The target is thiamine-phosphate pyrophosphorylase from Bacteroides.

Target sequence: MKLIIITSPDFIPDEARIVTELFKAGLDLLHVRKPDADVHAVENLLQGIAPEYRTRIVIHDFFSLKDKYLLGGIHLNSRHPEAPANYEGILSRACHSLEEVETTVSLFNYVLMSPVYDSISKQGYRSGYSKVELKQAQESGVIHEKVVALGGISEVNLAEIKSLGFGGAALLGDIWNRYHTWKDAEELLAHFRRLKKIA

Starting binder sequence: SAERERLKRRLKRLYKAVARISDRFFARLDRALDRALAAAGGEGEEAERIRRRFKRIRHFYDDIFVPILSEIQMAIYLLDN

This is the structural model for those sequences.
Amino acid sequence: MKLIIITSPDFIPDEARIVTELFKAGLDLLHVRKPDADVHAVENLLQGIAPEYRTRIVIHDFFSLKDKYLLGGIHLNSRHPEAPANYEGILSRACHSLEEVETTVSLFNYVLMSPVYDSISKQGYRSGYSKVELKQAQESGVIHEKVVALGGISEVNLAEIKSLGFGGAALLGDIWNRYHTWKDAEELLAHFRRLKKIA
Amino acid sequence: SAERERLKRRLKRLYKAVARISDRFFARLDRALDRALAAAGGEGEEAERIRRRFKRIRHFYDDIFVPILSEIQMAIYLLDN
């Protein structure tokens, strides 16, 4: 099962080096998502990441940077719902229901299905899926290797996600909220190595 | 919508407030570790026991803070996507 990390929405100290170490530890893809940043701040991050890993980077914003830095691809979202004309590269999008996955996944290299586990949102409590619902989606073939689980993913549920036939899991807070800037990234990287053994 | 953007801004403020509490706690924990190691001579078996004890304390509090921060963060993500 592939592991994907979505960047923290804020820039963190030493981020480019930490990302490079995550790739060395076996990270499959990095999703660079900085929704409040200008393009120059995103460029500075990309320039600091070891060049050999840039083909494993997927960006959520500033799609012209994909060709400028020879990145792996782009991720479509509500801010940028359309790919550029004649786009070539990794193409992914967000999906917020099993129906949306089923109707759209064939058009993409992979999709992020969220939330798989419970989350709170403006529109009320957004429940994830029951174990029965996920199992039925696996058996019907809606969940398969092109579907990446997002939302509430942590060490305690990663083995379940793998057993359900997801092609990957995307991590955000379970990784980045372990980084405490007064120390090095040792604990964050140790945690990622534990996740990698499960994946 | 303007209401969704207002909620997203409030959640961002909440995330930052909780993150600041977490960061201050771990900074204090690290200073306490440094003092304990200095009192034990900085190396040897007692120093290693102190490091293991502080690592357990650190993991216990990560298990409290990380889920809280991560839930707020995911809520912000879903409002934006």
């Amino acid at each position: 099962m592939k592991l994907i990390i979505i960047t923290s929405p804020d820039f963190i100290p030493d981020e480019a080096r930490i990302v490079t170490e995550l790739f060395k530890a076996g990270l499959d893809l990095l999703h660079v998502r900085k929704p409040d940043a200008d393009v120059h701040a995103v460029e500075n991050l990309l320039q600091g990441i070891a060049p050999e890993y840039r083909t494993r980077i997927v960006i959520h914003d500033f799609f012209s940077l994909k060709d400028k830095y020879l990145l792996g691809g782009i991720h479509l979202n509500s801010r940028h719902p359309e790919a550029p004309a004649n786009y070539e590269g990794i193409l992914s999008r967000a999906c917020h229901s099993l129906e949306e996955v089923e109707t759209t996944v064939s058009l993409f290299n992979y999709v992020l299905m969220s939330p798989v586990y419970d989350s709170i949102s403006k529109q009320g409590y957004r429940s994830g899926y029951s174990k029965v619902e996920l199992k039925q989606a696996q058996e019907s073939g809606v969940i398969h290797e092109k579907v990446v689980a997002l939302g509430g993913i942590s060490e305690v549920n990663l083995a379940e996600i793998k057993s359900l036939g997801f092609g990957g899991a995307a991590l955000l807070g379970d990784i980045w909220n372990r980084y405490h800037t007064w120390k090095d990234a040792e604990e964050l990287l140790a945690h990622f190595r534990r996740l990698k053994k499960i994946a | 919508s303007a209401e969704r953007e207002r909620l997203k801004r409030r959640l961002k403020r909440l995330y930052k407030a909780v993150a600041r509490i977490s960061d201050r706690f771990f900074a204090r924990l690290d200073r306490a570790l440094d003092r304990a190691l200095a009192a034990a001579g900085g190396e040897g078996e007692e120093a290693e026991r102190i490091r293991r004890r502080f690592k357990r304390i650190r993991h216990f509090y990560d298990d409290i803070f990380v889920p809280i921060l991560s839930e707020i963060q995911m809520a912000i993500y879903l409002l934006d996507n």

Nothing here is measured in a lab: every structure and every outcome is a computational prediction.

## Mutant 1: Val66Ile, Ser70Trp, Leu79Arg

What Val66Ile, Ser70Trp and Leu79Arg produce together is far weaker predicted binding. All three lie in the binder's second helix. Originally, Val66 rests against target Asn177 and Arg178, Ser70 hydrogen-bonds to target Asn177 and the Gly173 backbone, and Leu79 has no consistent partner. The mutant cannot be placed reliably on the target, so its contacts are unknown. Tryptophan may be too bulky for a position so close to the target backbone, but its effect is not isolated. The starting design remains the parent sequence.

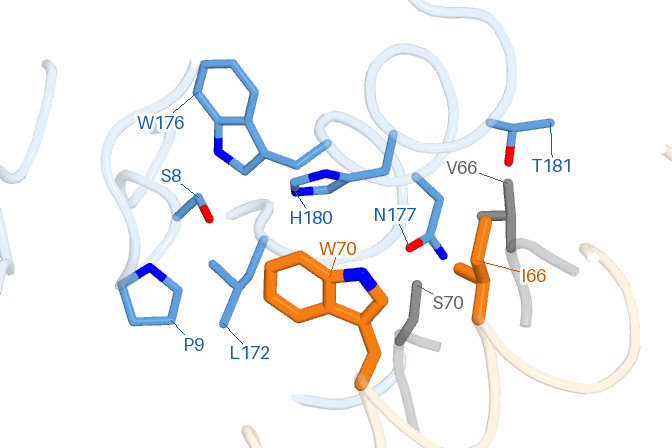
Ser70Trp and Val66Ile near target Leu172, Trp176 and Asn177, with old side chains in gray, new ones in orange and target residues in blue. The close-ups each come from a single predicted structure, whose polar contacts are dashed; the text goes by what most predictions agree on, which may be fewer bonds.

## Mutant 2: Leu7Ile

The Leu7Ile mutant is predicted to be about as good a binder as the parent sequence. In the binder's first helix, Leu7 only grazes target Ser121, and isoleucine makes no lasting contact. There is probably little to lose at this peripheral position. Leucine stays.

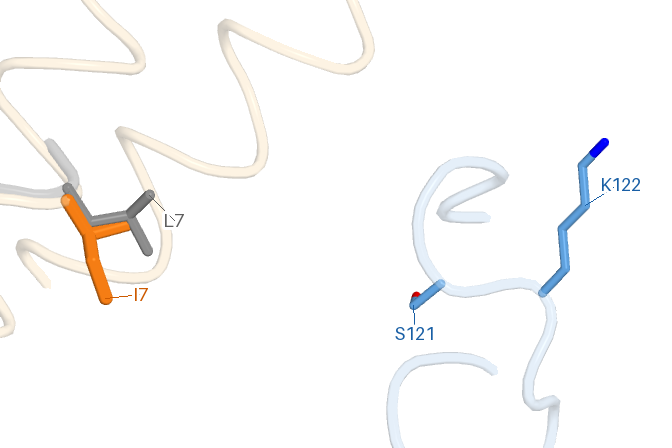
Leu7Ile, with target Ser121 and Lys122.

## Mutant 3: Lys12Glu, Leu69Phe, Asp80Asn

Owing to Lys12Glu, Leu69Phe and Asp80Asn, the modelled complex weakens. The binder's Lys12 forms a salt bridge with target Asp36, whereas glutamate finds no partner. Near the end of the second helix, Asp80 pairs with target Arg33 and Arg79; neutral asparagine offers only backbone hydrogen bonds, to target Ser78 and Arg79. Phe69 keeps leucine's contact with target Asn177 and adds His180, while binder Asp62 gains contact with target Trp182. The lost charge pairs plausibly outweigh the added packing, though no single substitution can be blamed. None is kept.

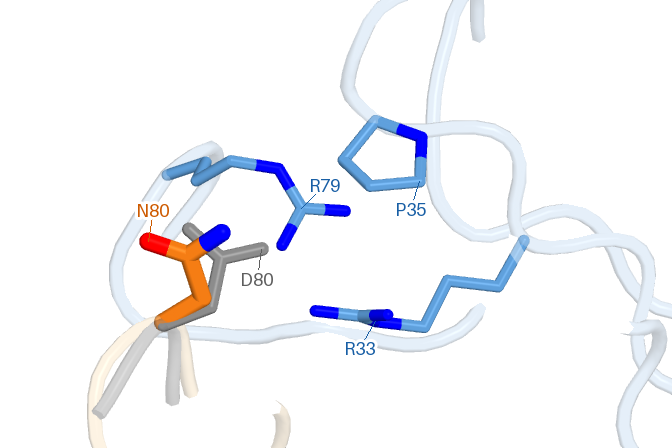
Asp80Asn, with target Arg33, Pro35 and Arg79.

## Mutant 4: Leu7Asn

For Leu7Asn, predicted binding moves in no clear direction. Where leucine brushes target Ser121, asparagine lies against target Gln123 and hydrogen-bonds to it. A hydrogen bond at the rim of an interface often just replaces one with water, which may explain why asparagine does no more than isoleucine. The parent sequence is unchanged.

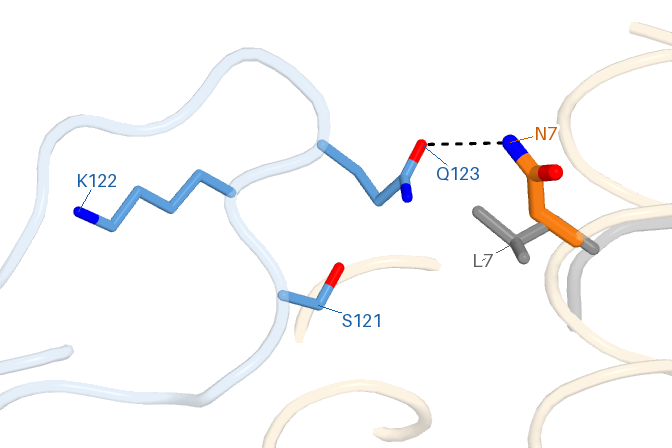
Leu7Asn, with target Ser121, Lys122 and Gln123.

## Mutant 5: Gln73Arg

Gln73Arg produces weaker predicted binding to the target. In the binder's second helix, Gln73 hydrogen-bonds to target Asn177. Arginine gives up that bond, lies against target Pro9 and Leu172, and forms a salt bridge with target Asp10. Binder Asp62 also picks up contact with target Trp182. The result suggests that the Asn177 bond, or the fit of a shorter side chain, is worth more than these additions. Glutamine stays.

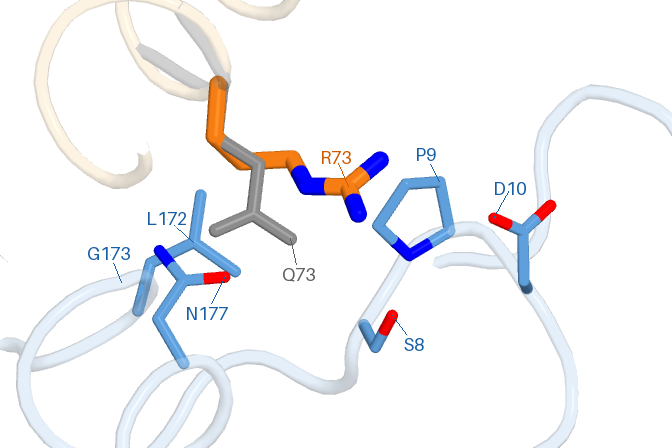
Gln73Arg, with target Pro9, Asp10, Leu172 and Asn177.

## Mutant 6: His59Tyr

The His59Tyr mutant is expected to bind about as well as the parent sequence. His59, in the binder's second helix, both touches and hydrogen-bonds to target Glu187. Tyrosine preserves the hydrogen bond and leans on target Trp182 instead, while binder Glu71 gains contact with target Ser119. One polar ring apparently stands in for another, and the substitution is not adopted.

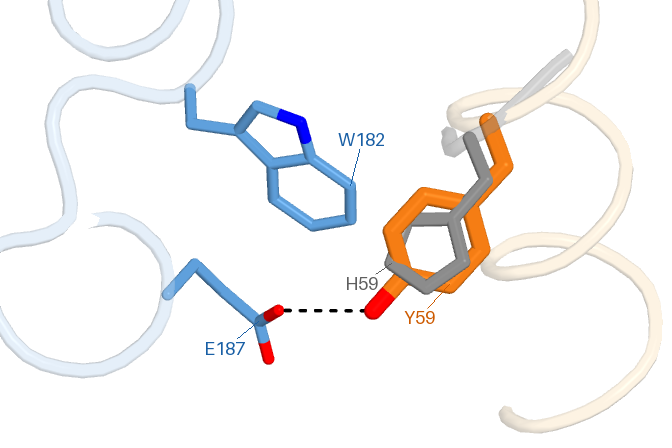
His59Tyr, with target Trp182 and Glu187.

## Mutant 7: Lys12Arg, Phe26Leu, Gln73Glu

With Lys12Arg, Phe26Leu and Gln73Glu, the modelled complex stays about as strong as before. Arg12 preserves the salt bridge to target Asp36. In the first helix, Leu26 still touches target His180 but loses phenylalanine's contacts with Trp182. Glu73, unlike arginine, keeps the hydrogen bond to target Asn177, and it also meets Leu172. Elsewhere, binder Lys55 reaches target Glu187, and binder Arg58 engages target Asp184 and the Arg178 backbone. The preserved polar contacts may account for the tolerance, although gains and losses could also cancel. The set is dropped.

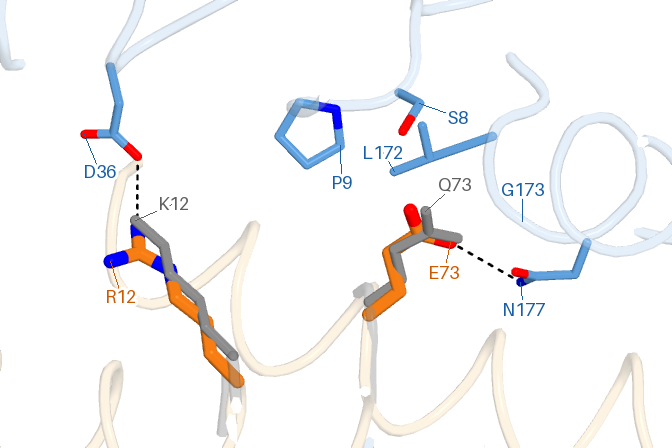
Gln73Glu and Lys12Arg, with target Asp36, Leu172 and Asn177.

## Mutant 8: Glu3Gln, Leu69Phe, Tyr77His

For Glu3Gln, Leu69Phe and Tyr77His, the direction of predicted binding is steeply downward. Binder position 3 has no stable contact in either form, and position 69 stays against target Asn177. The binder's Tyr77 nestles among target Ile6, Arg33 and Leu150, but the smaller, more polar histidine retains only Arg33. Lost hydrophobic packing is a likely cause. However, Leu69Phe also appears in the weakened mutant 3 and may contribute. The parent sequence stands.

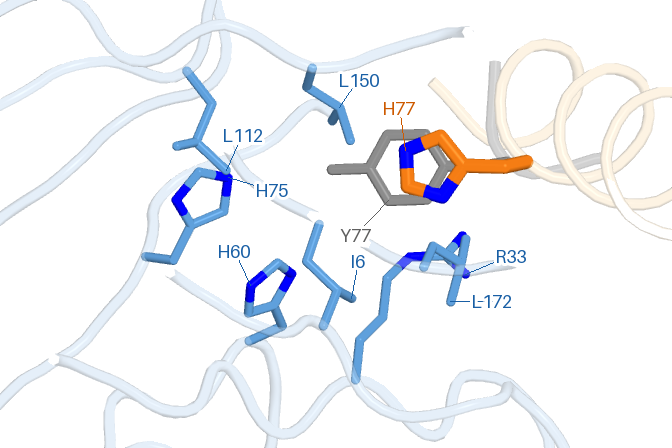
Tyr77His, with target Ile6, Arg33 and Leu150.

## Mutant 9: Arg4Gln

What Arg4Gln produces is essentially unaltered predicted binding. Near the start of the binder's first helix, neither side chain holds a contact with the target, so the positive charge seems dispensable. The substitution is not carried forward.

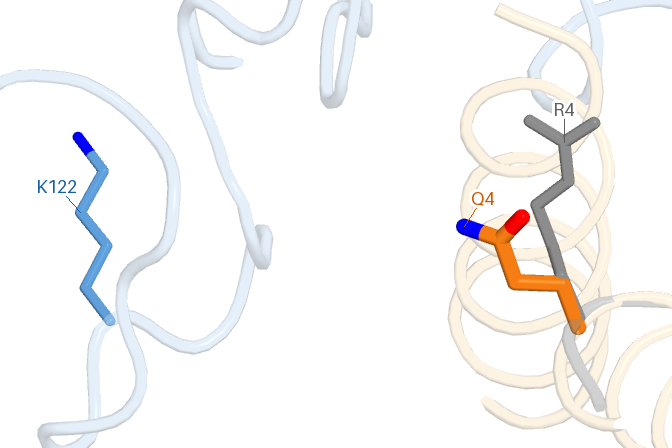
Arg4Gln, with target Lys122.

## Mutant 10: Met74Ser

The Met74Ser mutant is computed to be roughly as good a binder as the parent sequence. From the second helix, Met74 lies against target Leu150 and Gly151, whereas serine only skims target Ser119 and Gly152. Binder Tyr77 gains contact with target Leu172, which may offset the loss of a large nonpolar side chain. Methionine is retained.

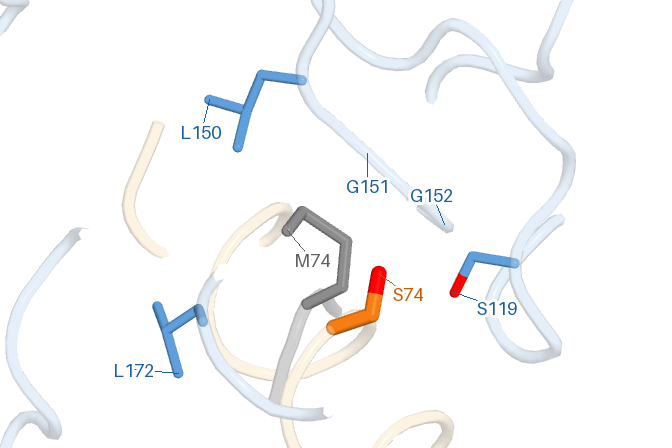
Met74Ser, with target Ser119, Leu150, Gly151 and Gly152.

## Mutant 11: Asp34Gly

With Asp34Gly, the predicted complex holds much as before. This position in the binder's first helix has no persistent target contact with either residue. Glycine tends to destabilize helices, but no such cost shows in the binding prediction. Aspartate stays.

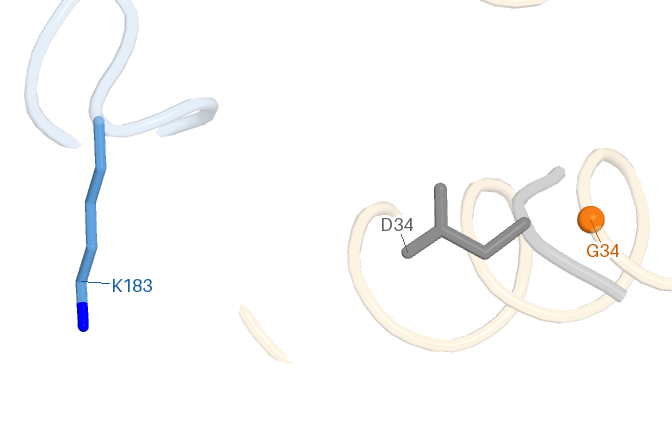
Asp34Gly, with target Lys183.

## Mutant 12: Glu71Arg

For Glu71Arg, predicted binding moves upward. Both side chains extend from the binder's second helix to rest on target Ile120, so the contacts do not explain the gain. Reversing the charge might suit the nearby target Asp118, but no salt bridge is seen. This mutant becomes the parent sequence.

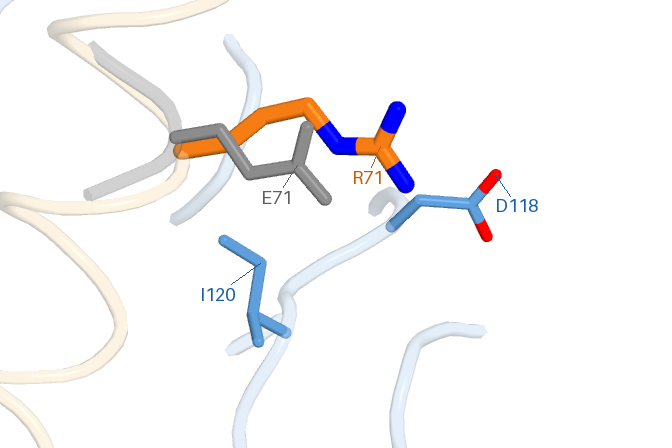
Glu71Arg, with target Asp118 and Ile120.

## Mutant 13: Tyr15Phe

Tyr15Phe produces no clear change in predicted binding relative to the new parent sequence. In the binder's first helix, Tyr15 hydrogen-bonds to target Asn177. Phenylalanine lacks the hydroxyl but still sits against that residue, suggesting that the ring is enough. Tyrosine stays.

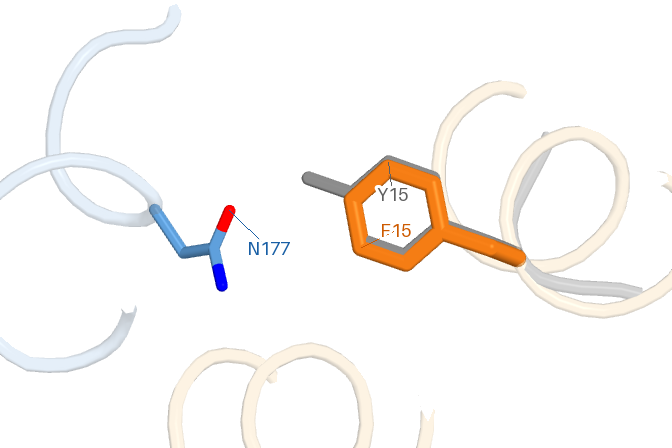
Tyr15Phe, with target Asn177.

## Mutant 14: Asp62Ser, Ser70Asn, Asn81Asp

The mutant carrying Asp62Ser, Ser70Asn and Asn81Asp is predicted to be a better binder than the parent sequence. Binder Asp62 makes only glancing contact with target Arg178, whereas serine hydrogen-bonds to target Thr181. Asn70 gives up serine's bond to the target Gly173 backbone, but still touches that residue and bonds to Asn177. At the binder's C-terminus, Asp81 keeps the hydrogen bond to target His96, adds packing against it, and trades a backbone bond with target Tyr125 for backbone bonding with Ser78.

Elsewhere, binder Val66, Met74 and Tyr77 gain contact with target Thr181, Ser119 and Leu172 respectively, while binder His59 loses its bond to target Glu187. Short polar side chains may let the second helix seat better, but the credit cannot be divided. All three substitutions join Glu71Arg in the parent sequence.

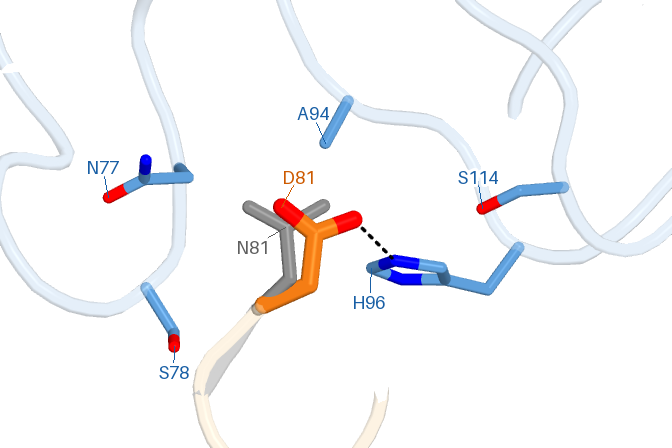
Asn81Asp, with target Asn77, Ser78 and His96.

## Mutant 15: Ala19Arg

Owing to Ala19Arg, the modelled complex strengthens. From the binder's first helix, Ala19 scarcely reaches target His180, while arginine lies against it and forms a hydrogen bond. The longer side chain probably spans a gap that alanine leaves open. Other contacts shift too: binder Lys55 moves from target Trp182 to Glu187, and binder Ser62 gains a hydrogen bond to target Trp182. Binder Asp23 loses its salt bridge with target Lys183, and binder Tyr77 its contact with target Leu172. The substitution is kept.

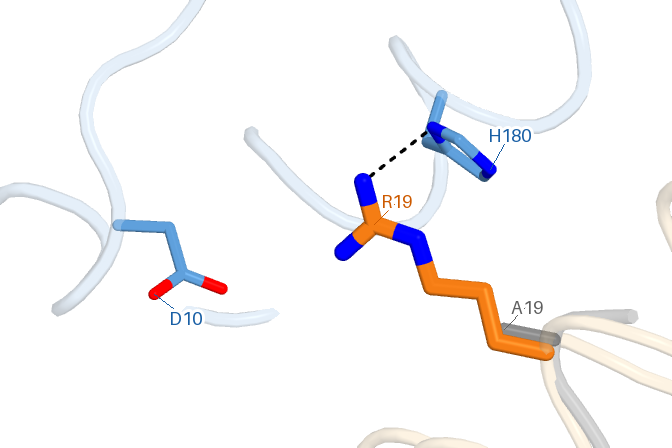
Ala19Arg, with target Asp10 and His180.

## The resulting design

Mutant 15 is the best design overall, with far better predicted binding than the start. It carries Ala19Arg, Asp62Ser, Ser70Asn, Glu71Arg and Asn81Asp.

Final binder sequence: SAERERLKRRLKRLYKAVRRISDRFFARLDRALDRALAAAGGEGEEAERIRRRFKRIRHFYSDIFVPILNRIQMAIYLLDD

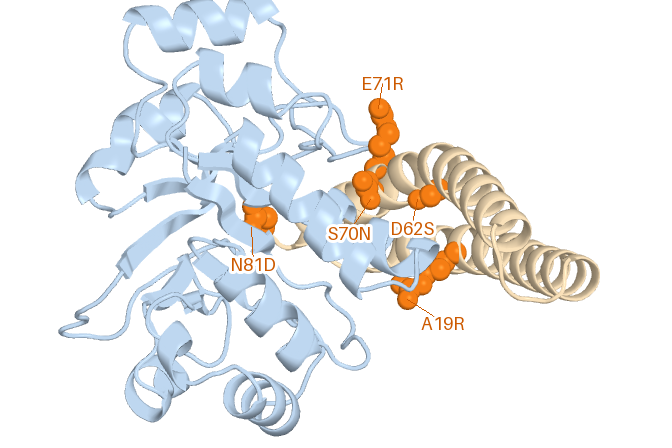
The whole final complex, with the target in pale blue, the binder in pale orange and the side chains that differ from the start as orange spheres.

## What this target wants

The predictions favor a binder that surrounds target Asn177, with hydrogen bonds from binder positions 70 and 73 and packing from Val66, Leu69 and an aromatic ring at 15. Position 70 appears to suit a compact polar residue, and 73 a glutamine or possibly glutamate. Binder Tyr77 is worth preserving against target Ile6, Arg33 and Leu150. So are a positive charge at binder position 12, facing target Asp36, and aspartate at 80, beside target Arg79, although the evidence for all three comes from combined substitutions.

Arginines at binder positions 19 and 71 each improve predicted binding as single substitutions, while Ser62, Asn70 and Asp81 are supported only as a set. Binder positions 4, 7, 34, 59 and 74 tolerate the replacements tried, without benefit.

The predictions disfavor arginine at binder position 73. Less certainly, they argue against great bulk at 70, phenylalanine at 69, histidine at 77, and reversing the charge at 12 or removing it at 80.